User: The surface this nanobody covers is a patch of strands and loops, where hydrophobic and aromatic side chains lie among charged ones. It belongs to an archaeal protein, the intracellular proteinase inhibitor BsuPI domain-containing protein.

Target: MQDEDMEKILKLEIKSLKMGDFTLNLEIQVSNMGDIDLRLKLIDNTLATLKMMNFHGEHMFEHPIKVGSSEIYIRAGKSYVLNCKVKLPPLGSGIYYIYLASSFLLDIFPKFVYLESTLKKVIL

Starting nanobody: EVQLVESGGGLVQAGGSLRLSCVASGITLAGNILAWYRQPPGNERDWVATISATSTYYADSVKGRFTVSRDNAKNTLYLQMNSLEPEDTATYYCWDDRNRIWGQGTLVTVSS

The two are predicted to dock like this:
């Protein structure tokens, strides 16, 4: 199964985003939009890596978001949800963009899969 | 300029061994998730093996025969391939997941 086929079955999203005192508060969702249950093996217990770009598209910051397990299980038509906080480095005022990138292995058809969320604007 | 360059491919008899190298320039590989893929003639590119900062992962078809490793001082990813079979014939590509770049490929041909 190719990465394009997996984009039709799995979806990585930032469901909510709130800026706190020098932190981003994120609700992350990985959805199984297919009709079979999936077991995703996580590389280095990492659900997703937060990536932050400035207005020019230069990557300024990244942060792996870890969970307490080497895998997650997502039933057909269901989602895995994680709420987390990410401490920001010192950044200047301005417009930034964030997204999530995730890499993992599927058990059923052993496949190394990559997903990205859509971009979210952050004003500092 | 950012580049991944594979080497070490060639013709080998079934049952033989081969070691592939992937050398990076313009980027540092240390700590990155790195992978080997292969593309058999006339077929899609298939995942072979992945190495992370802490662990290695293998496709079932190569498990026990292939070993992925890296040498951070040489900025190089390796694939040791043992007990080669004709079905292992393919162009082998390295992949840096962090930077989202492919190498150019190195051809491995396993004769029966």
């Amino acid at each position: 199964m190719q990465d394009e086929d997996m984009e039709k079955i799995l979806k990585l999203e930032i469901k909510s985003l709130k800026m706190g005192d020098f932190t981003l508060n994120l609700e992350i969702q990985v959805s199984n939009m297919g009709d079979i249950d999936l077991r995703l093996k996580l590389i280095d217990n990492t659900l997703a890596t937060l990536k932050m770009m400035n207005f020019h598209g230069e990557h300024m910051f990244e942060h792996p978001i870890k969970v307490g397990s080497s895998e997650i299980y997502i039933r057909a038509g269901k989602s895995y949800v994680l709420n987390c906080k990410v401490k920001l480095p010192p950044l200047g005022s301005g417009i930034y963009y964030i997204y999530l990138a995730s890499s993992f292995l599927l058990d059923i058809f052993p496949k190394f899969v990559y997903l990205e969320s859509t971009l979210k604007k952050v004003i500092l | 300029e950012v580049q991944l360059v594979e080497s070490g491919g060639g013709l080998v008899q079934a049952g033989g061994s081969l070691r592939l190298s992937c050398v990076a320039s313009g980027i540092t590989l240390a700590g990155n998730i790195l992978a080997w893929y292969r593309q058999p003639p006339g077929n899609e590119r298939d995942w072979v093996a992945t190495i992370s900062a802490t662990s290695t992962y293998y496709a079932d078809s190569v498990k026990g025969r292939f070993t992925v490793s890296r040498d951070n001082a040489k900025n190089t990813l390796y694939l040791q391939m043992n007990s080669l079979e004709p079905e292992d014939t393919a162009t082998y590509y390295c992949w840096d997941d962090r930077n989202r770049i492919w190498g150019q490929g190195t051809l491995v041909t396993v004769s029966s």

Where do they meet?

Advisor: Every structure and outcome here is computed, with no measurement of binding behind it. Numbering is sequential along each chain, not by an antibody scheme. The binder's CDR2 meets target Ile43, Asp44, Leu105 and Phe112, with Ile33 of CDR1 and framework Trp47 alongside. CDR3 reaches target Glu62, Ser103, Phe112 and Tyr114. Each round is compared with the reference, the best design so far.

User: What does Thr50→Ile do? This CDR2 threonine rests against target Phe112.

Advisor: The modelled interface improves greatly, and the swap enters the reference. Ile50 keeps the contact and also reaches target Leu105. A nonpolar side chain probably suits this greasy patch better than one bearing a hydroxyl.

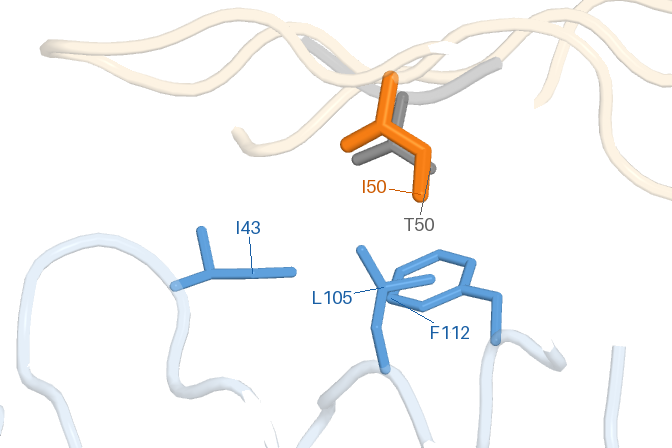
Thr50→Ile, with the old side chain gray, the new one orange, and target Ile43, Leu105 and Phe112 blue. Only one of the repeated predictions is pictured each time, with dashes for its possible hydrogen bonds; a bond that most other predictions lack is treated as absent in the text.

User: In CDR3, Arg100 lies against target Tyr114. What about Arg100→Lys?

Advisor: The modelled interface deteriorates sharply, so Arg100 stays. The variant cannot be placed reliably on the target. Positive charge alone seems insufficient, perhaps because arginine's flat guanidinium group suits an aromatic neighbour.

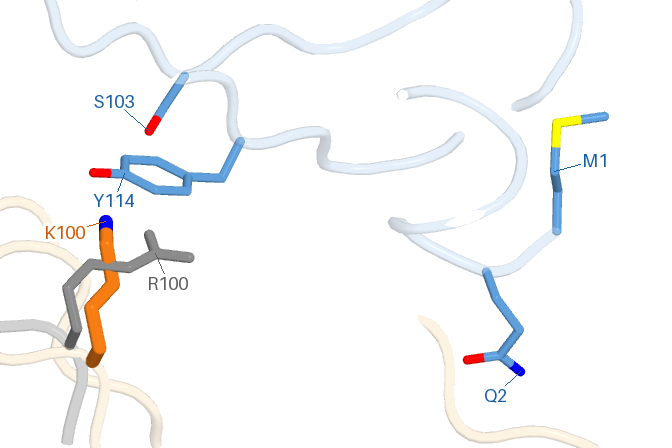
Arg100→Lys, with target Met1, Gln2, Ser103 and Tyr114.

User: And Ile50→His, where the isoleucine touches target Leu105 and Phe112?

Advisor: A large deterioration follows, and the reference keeps Ile50. No dependable binding arrangement emerges. A rigid, polar ring is plausibly a poor match for these hydrophobic neighbours.

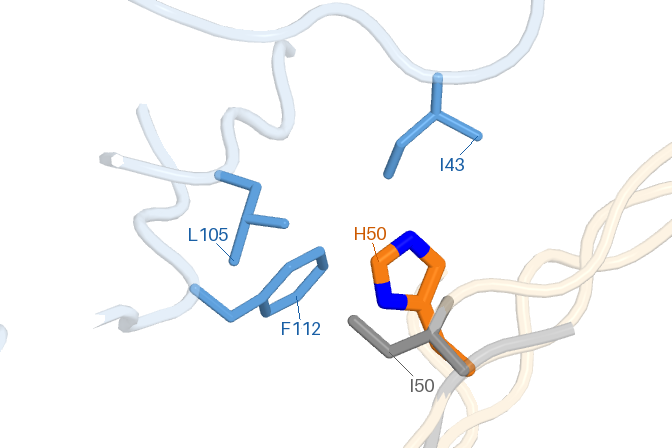
Ile50→His beside target Ile43, Leu105 and Phe112.

User: Ala53 in CDR2 hydrogen-bonds to target Asp44 through its backbone. How does Ala53→Glu fare?

Advisor: It improves the modelled interface and is carried forward. The backbone bond persists, while the new carboxylate sits near the like charge of Asp44. That would ordinarily be unfavorable, so the contacts don't explain the gain.

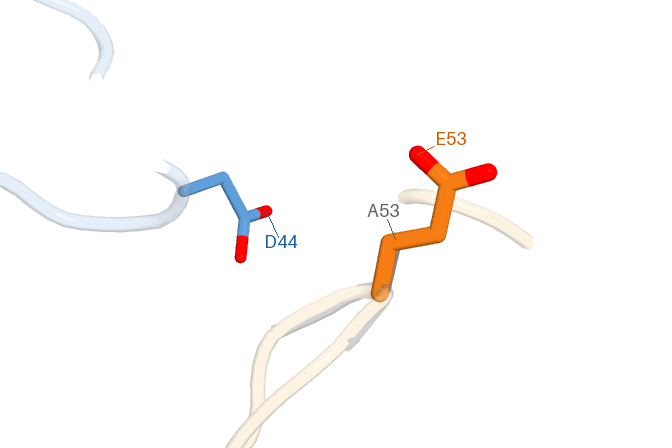
Ala53→Glu next to target Asp44.

User: Its neighbour Thr54 rests on target Asp44, bonding through both backbone and side chain. What comes of Thr54→Ser?

Advisor: The modelled interface is essentially unchanged, and the reference keeps Thr54. Serine retains only a side-chain hydrogen bond to Asp44, which suggests that threonine's methyl group adds little.

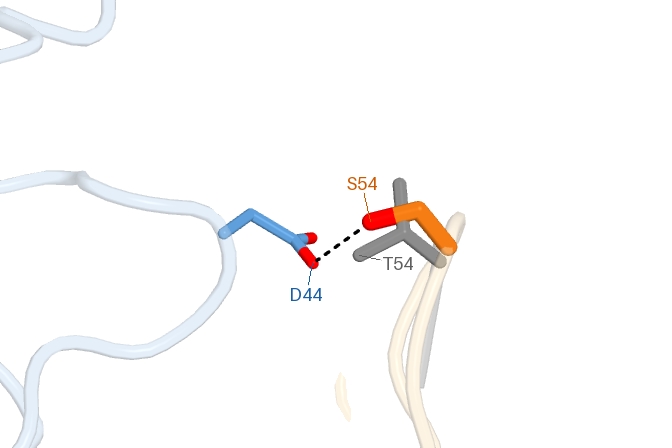
Thr54→Ser with target Asp44.

User: What about Ser52→Gly + Thr54→Asn? Both CDR2 residues hydrogen-bond to target Asp44.

Advisor: Together they improve the modelled interface, and both join the reference. Gly52 only grazes target Ile43 and Asp44, Asn54 keeps a backbone bond to Asp44, and binder Ile50 loses contact with target Leu105. Binder Ser55 now forms hydrogen bonds with the side chain and backbone of Asp44. The loop may settle differently around the aspartate, though neither swap can be credited alone.

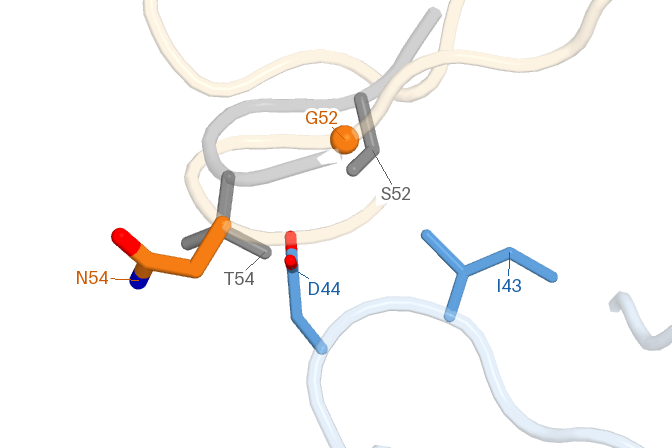
Ser52→Gly + Thr54→Asn near target Ile43 and Asp44.

User: Ile50 now touches target Phe112, and Asn54 has its backbone bond to target Asp44. What happens with Ile50→Thr + Asn54→Ser?

Advisor: The modelled interface deteriorates greatly, and neither is kept. Thr50 still touches Phe112, and Ser54 even adds a side-chain bond to Asp44. The earlier single swaps point to losing the hydrophobic isoleucine as the likelier cause, but this round doesn't separate the two.

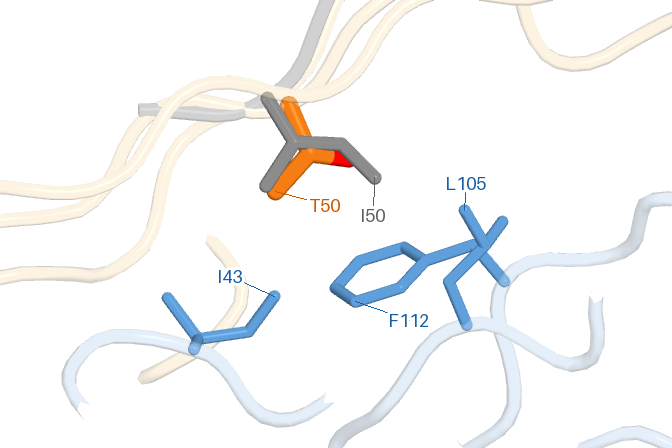
Ile50→Thr among target Ile43, Leu105 and Phe112.

User: Ser55 in CDR2 nestles against target Ile43 and Asp44, hydrogen-bonding to the latter. What does Ser55→Gly do?

Advisor: The modelled interface deteriorates, so Ser55 remains. Glycine makes only glancing contact with Asp44, and this position's hydrogen bonds vanish. The missing hydroxyl and a looser backbone could both contribute.

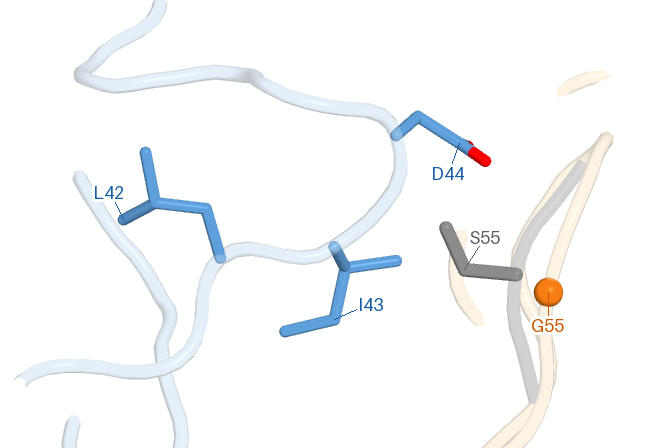
Ser55→Gly beside target Leu42, Ile43 and Asp44.

User: And Glu53→Lys, at the residue whose backbone bonds to target Asp44?

Advisor: Here the modelled interface deteriorates, and Glu53 is retained. Lysine makes the same backbone bond. A positive charge near an aspartate might seem attractive, but no salt bridge appears, and the preference for glutamate remains unexplained.

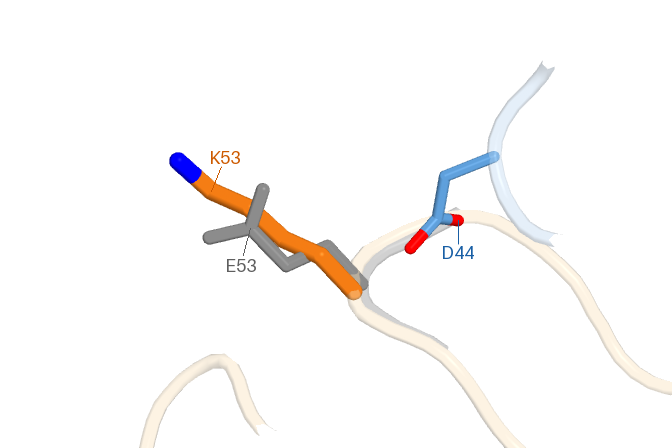
Glu53→Lys next to target Asp44.

User: Ile33 in CDR1 touches target Ile43. Tyr57 in CDR2 lies across target Lys41, Leu42, Ile43 and Leu105, and hydrogen-bonds to the Leu42 backbone. What about Ile33→Phe + Tyr57→Leu?

Advisor: The modelled interface holds about level, leaving the reference as it is. Phe33 reaches target Ile43, Asp44 and Thr46, while Leu57 keeps only Lys41 and Leu105. Binder Trp47 trades its contact with target Phe112 for a hydrogen bond to the backbone of target Pro110. Gains and losses may cancel.

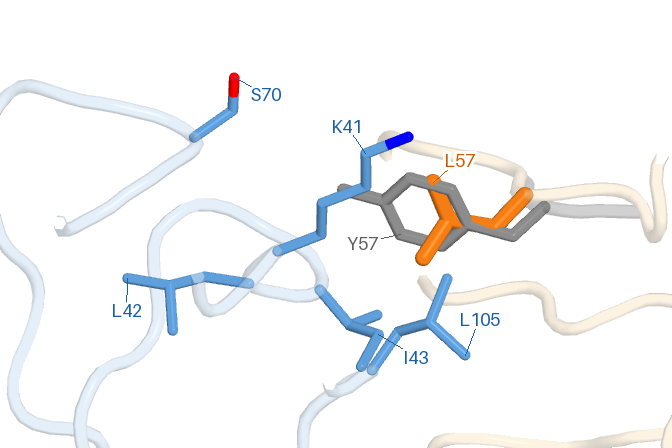
Tyr57→Leu with target Lys41, Leu42, Ile43, Ser70 and Leu105.

User: How does Arg100→Ile go, at the CDR3 contact with target Tyr114?

Advisor: It brings a steep deterioration and is dropped. Ile100 still touches Tyr114. Binder Ala35, Tyr37 and Trp95 come against target Phe112, while binder Asp97 leaves it. Taken with the lysine result, this suggests that arginine's particular reach and head group matter.

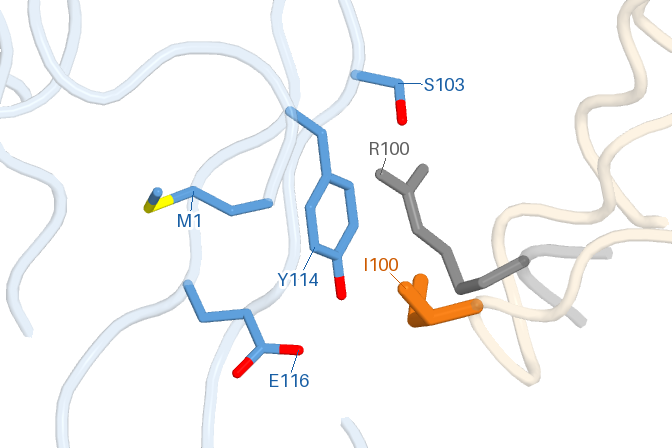
Arg100→Ile with target Met1, Ser103, Tyr114 and Glu116.

User: What of Ile33→Val, shortening the CDR1 side chain on target Ile43?

Advisor: There is no appreciable change in the modelled interface, so Ile33 stays. Valine preserves the contact, and the extra carbon appears dispensable.

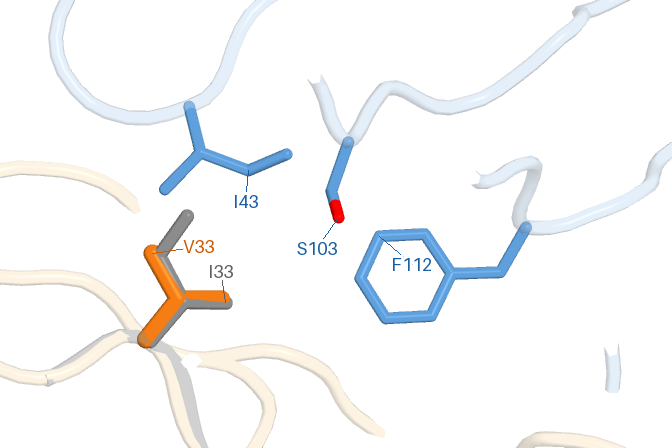
Ile33→Val near target Ile43, Ser103 and Phe112.

User: Asn54 bonds through its backbone to target Asp44, and Trp95 in CDR3 just brushes target Phe112. What follows from Asn54→Thr + Trp95→Phe?

Advisor: The modelled interface stays much the same, and neither is adopted. Thr54 adds a side-chain bond to Asp44, Phe95 has no consistent target contact, and binder Tyr37 meets Phe112. Asparagine itself therefore seems unnecessary at position 54.

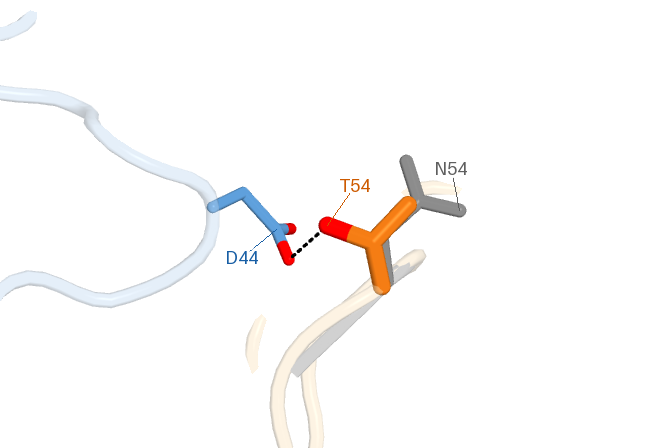
Asn54→Thr beside target Asp44.

User: Asp97 in CDR3 hydrogen-bonds to target Ser103 and leans on target Phe112. What about Asp97→Thr?

Advisor: The modelled interface deteriorates severely, and Asp97 is kept. Threonine loses both contacts and touches target Tyr114 instead. The carboxylate probably anchors CDR3 by accepting a hydrogen bond from the serine.

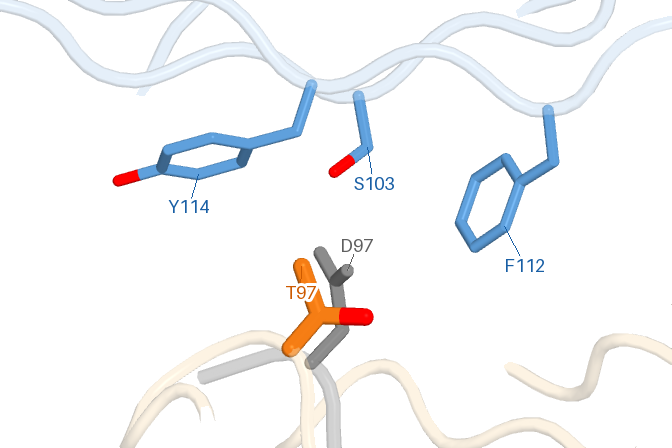
Asp97→Thr with target Ser103, Phe112 and Tyr114.

User: And Ile33→Met + Gly52→Ile? Ile33 sits on target Ile43, while Gly52 skims target Ile43 and Asp44.

Advisor: With this pair the modelled interface deteriorates greatly, so the reference stands. The binder's placement is too uncertain to read contacts from. A bulky residue at 52 might crowd the loop, but methionine could also be responsible.

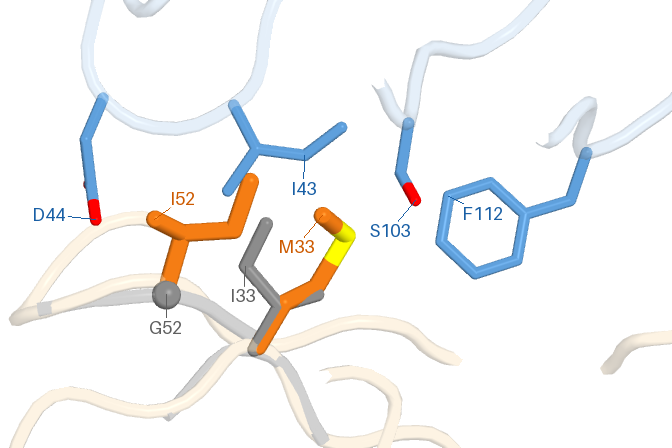
Ile33→Met + Gly52→Ile, overlaid on the reference's pose, with target Ile43, Asp44, Ser103 and Phe112.

User: What does Tyr57→Ala do, given the tyrosine's spread over target Lys41, Leu42, Ile43 and Leu105?

Advisor: The deterioration is large, and Tyr57 stays. Alanine scarcely reaches Leu105 and loses the bond to the Leu42 backbone, although binder Ile50 regains Leu105. Since leucine is tolerated here alongside Phe33, lost bulk may matter more than the lost hydrogen bond.

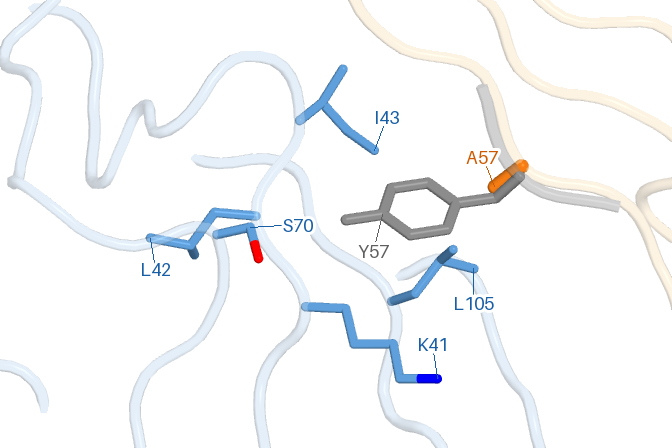
Tyr57→Ala with target Lys41, Leu42, Ile43, Ser70 and Leu105.

User: How about Ile33→Leu, an isomer of the residue touching target Ile43?

Advisor: The modelled interface deteriorates sharply, leaving Ile33 in place. Leucine touches target Ile43 and Phe112, while binder Asp97 loses Phe112. Its different branching may disturb CDR3. Size alone is an unlikely explanation, since phenylalanine is tolerated alongside Leu57.

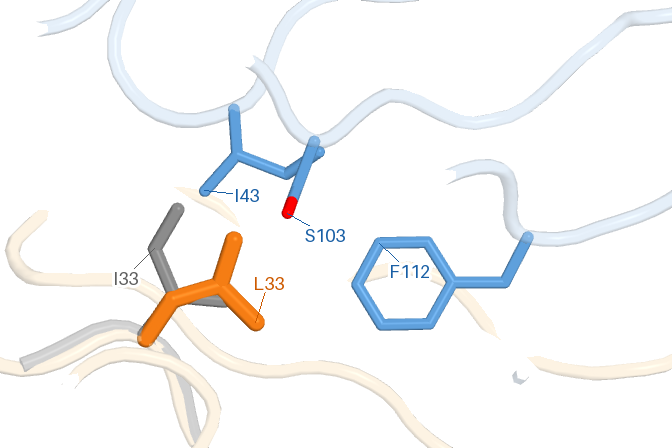
Ile33→Leu near target Ile43, Ser103 and Phe112.

User: Arg98 in CDR3 lies against target Glu62 and forms a salt bridge with it. What happens with Arg98→Tyr?

Advisor: The modelled interface deteriorates, and the reference keeps Arg98. Tyrosine still touches Glu62 and hydrogen-bonds to it, but a neutral hydroxyl probably cannot replace the charge pairing.

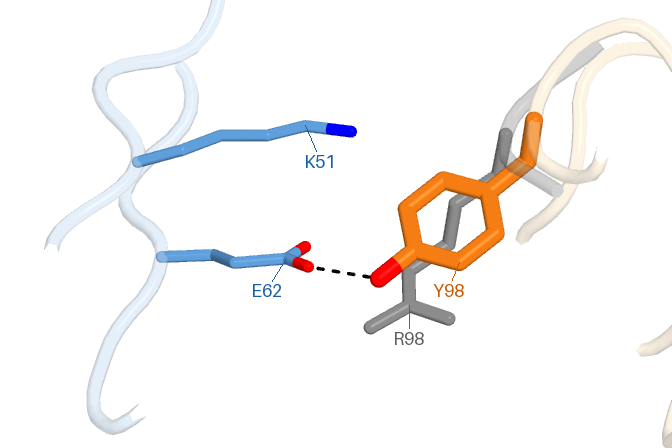
Arg98→Tyr with target Lys51 and Glu62.

User: Which design comes out best overall?

Advisor: The one carrying Thr50→Ile + Ser52→Gly + Ala53→Glu + Thr54→Asn. Its modelled interface is greatly improved over the start and is predicted with confidence.

Final nanobody: EVQLVESGGGLVQAGGSLRLSCVASGITLAGNILAWYRQPPGNERDWVAIIGENSTYYADSVKGRFTVSRDNAKNTLYLQMNSLEPEDTATYYCWDDRNRIWGQGTLVTVSS

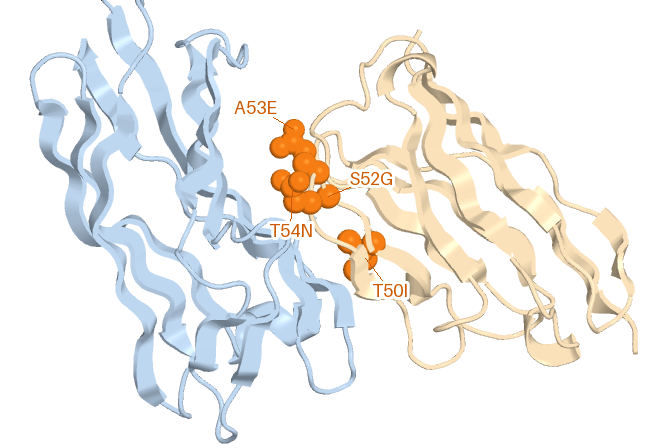
The whole final complex, with the target pale blue, the binder pale orange, and side chains that differ from the start as orange spheres.

User: So what does this target want from a binder?

Advisor: The predictions favor hydrophobic cover for target Ile43, Leu105 and Phe112. On the binder, that means isoleucine at 50, isoleucine or valine at 33, and a large side chain such as tyrosine at 57, supported by Trp47, which no round varies. Around target Asp44, they favor a CDR2 offering backbone hydrogen bonds and the Ser55 hydroxyl, with Glu53 and the Gly52 and Asn54 pair, though 54 appears tolerant of other small polar residues. In CDR3, they favor Asp97 facing target Ser103, Arg98 pairing with target Glu62, and Arg100 against target Tyr114.

They disfavor threonine or histidine at binder position 50, leucine at 33, lysine at 53, stripping the side chain from 55 or 57, and replacing those charged CDR3 residues, even with lysine at 100. Extra contacts alone do not reliably improve the modelled interface.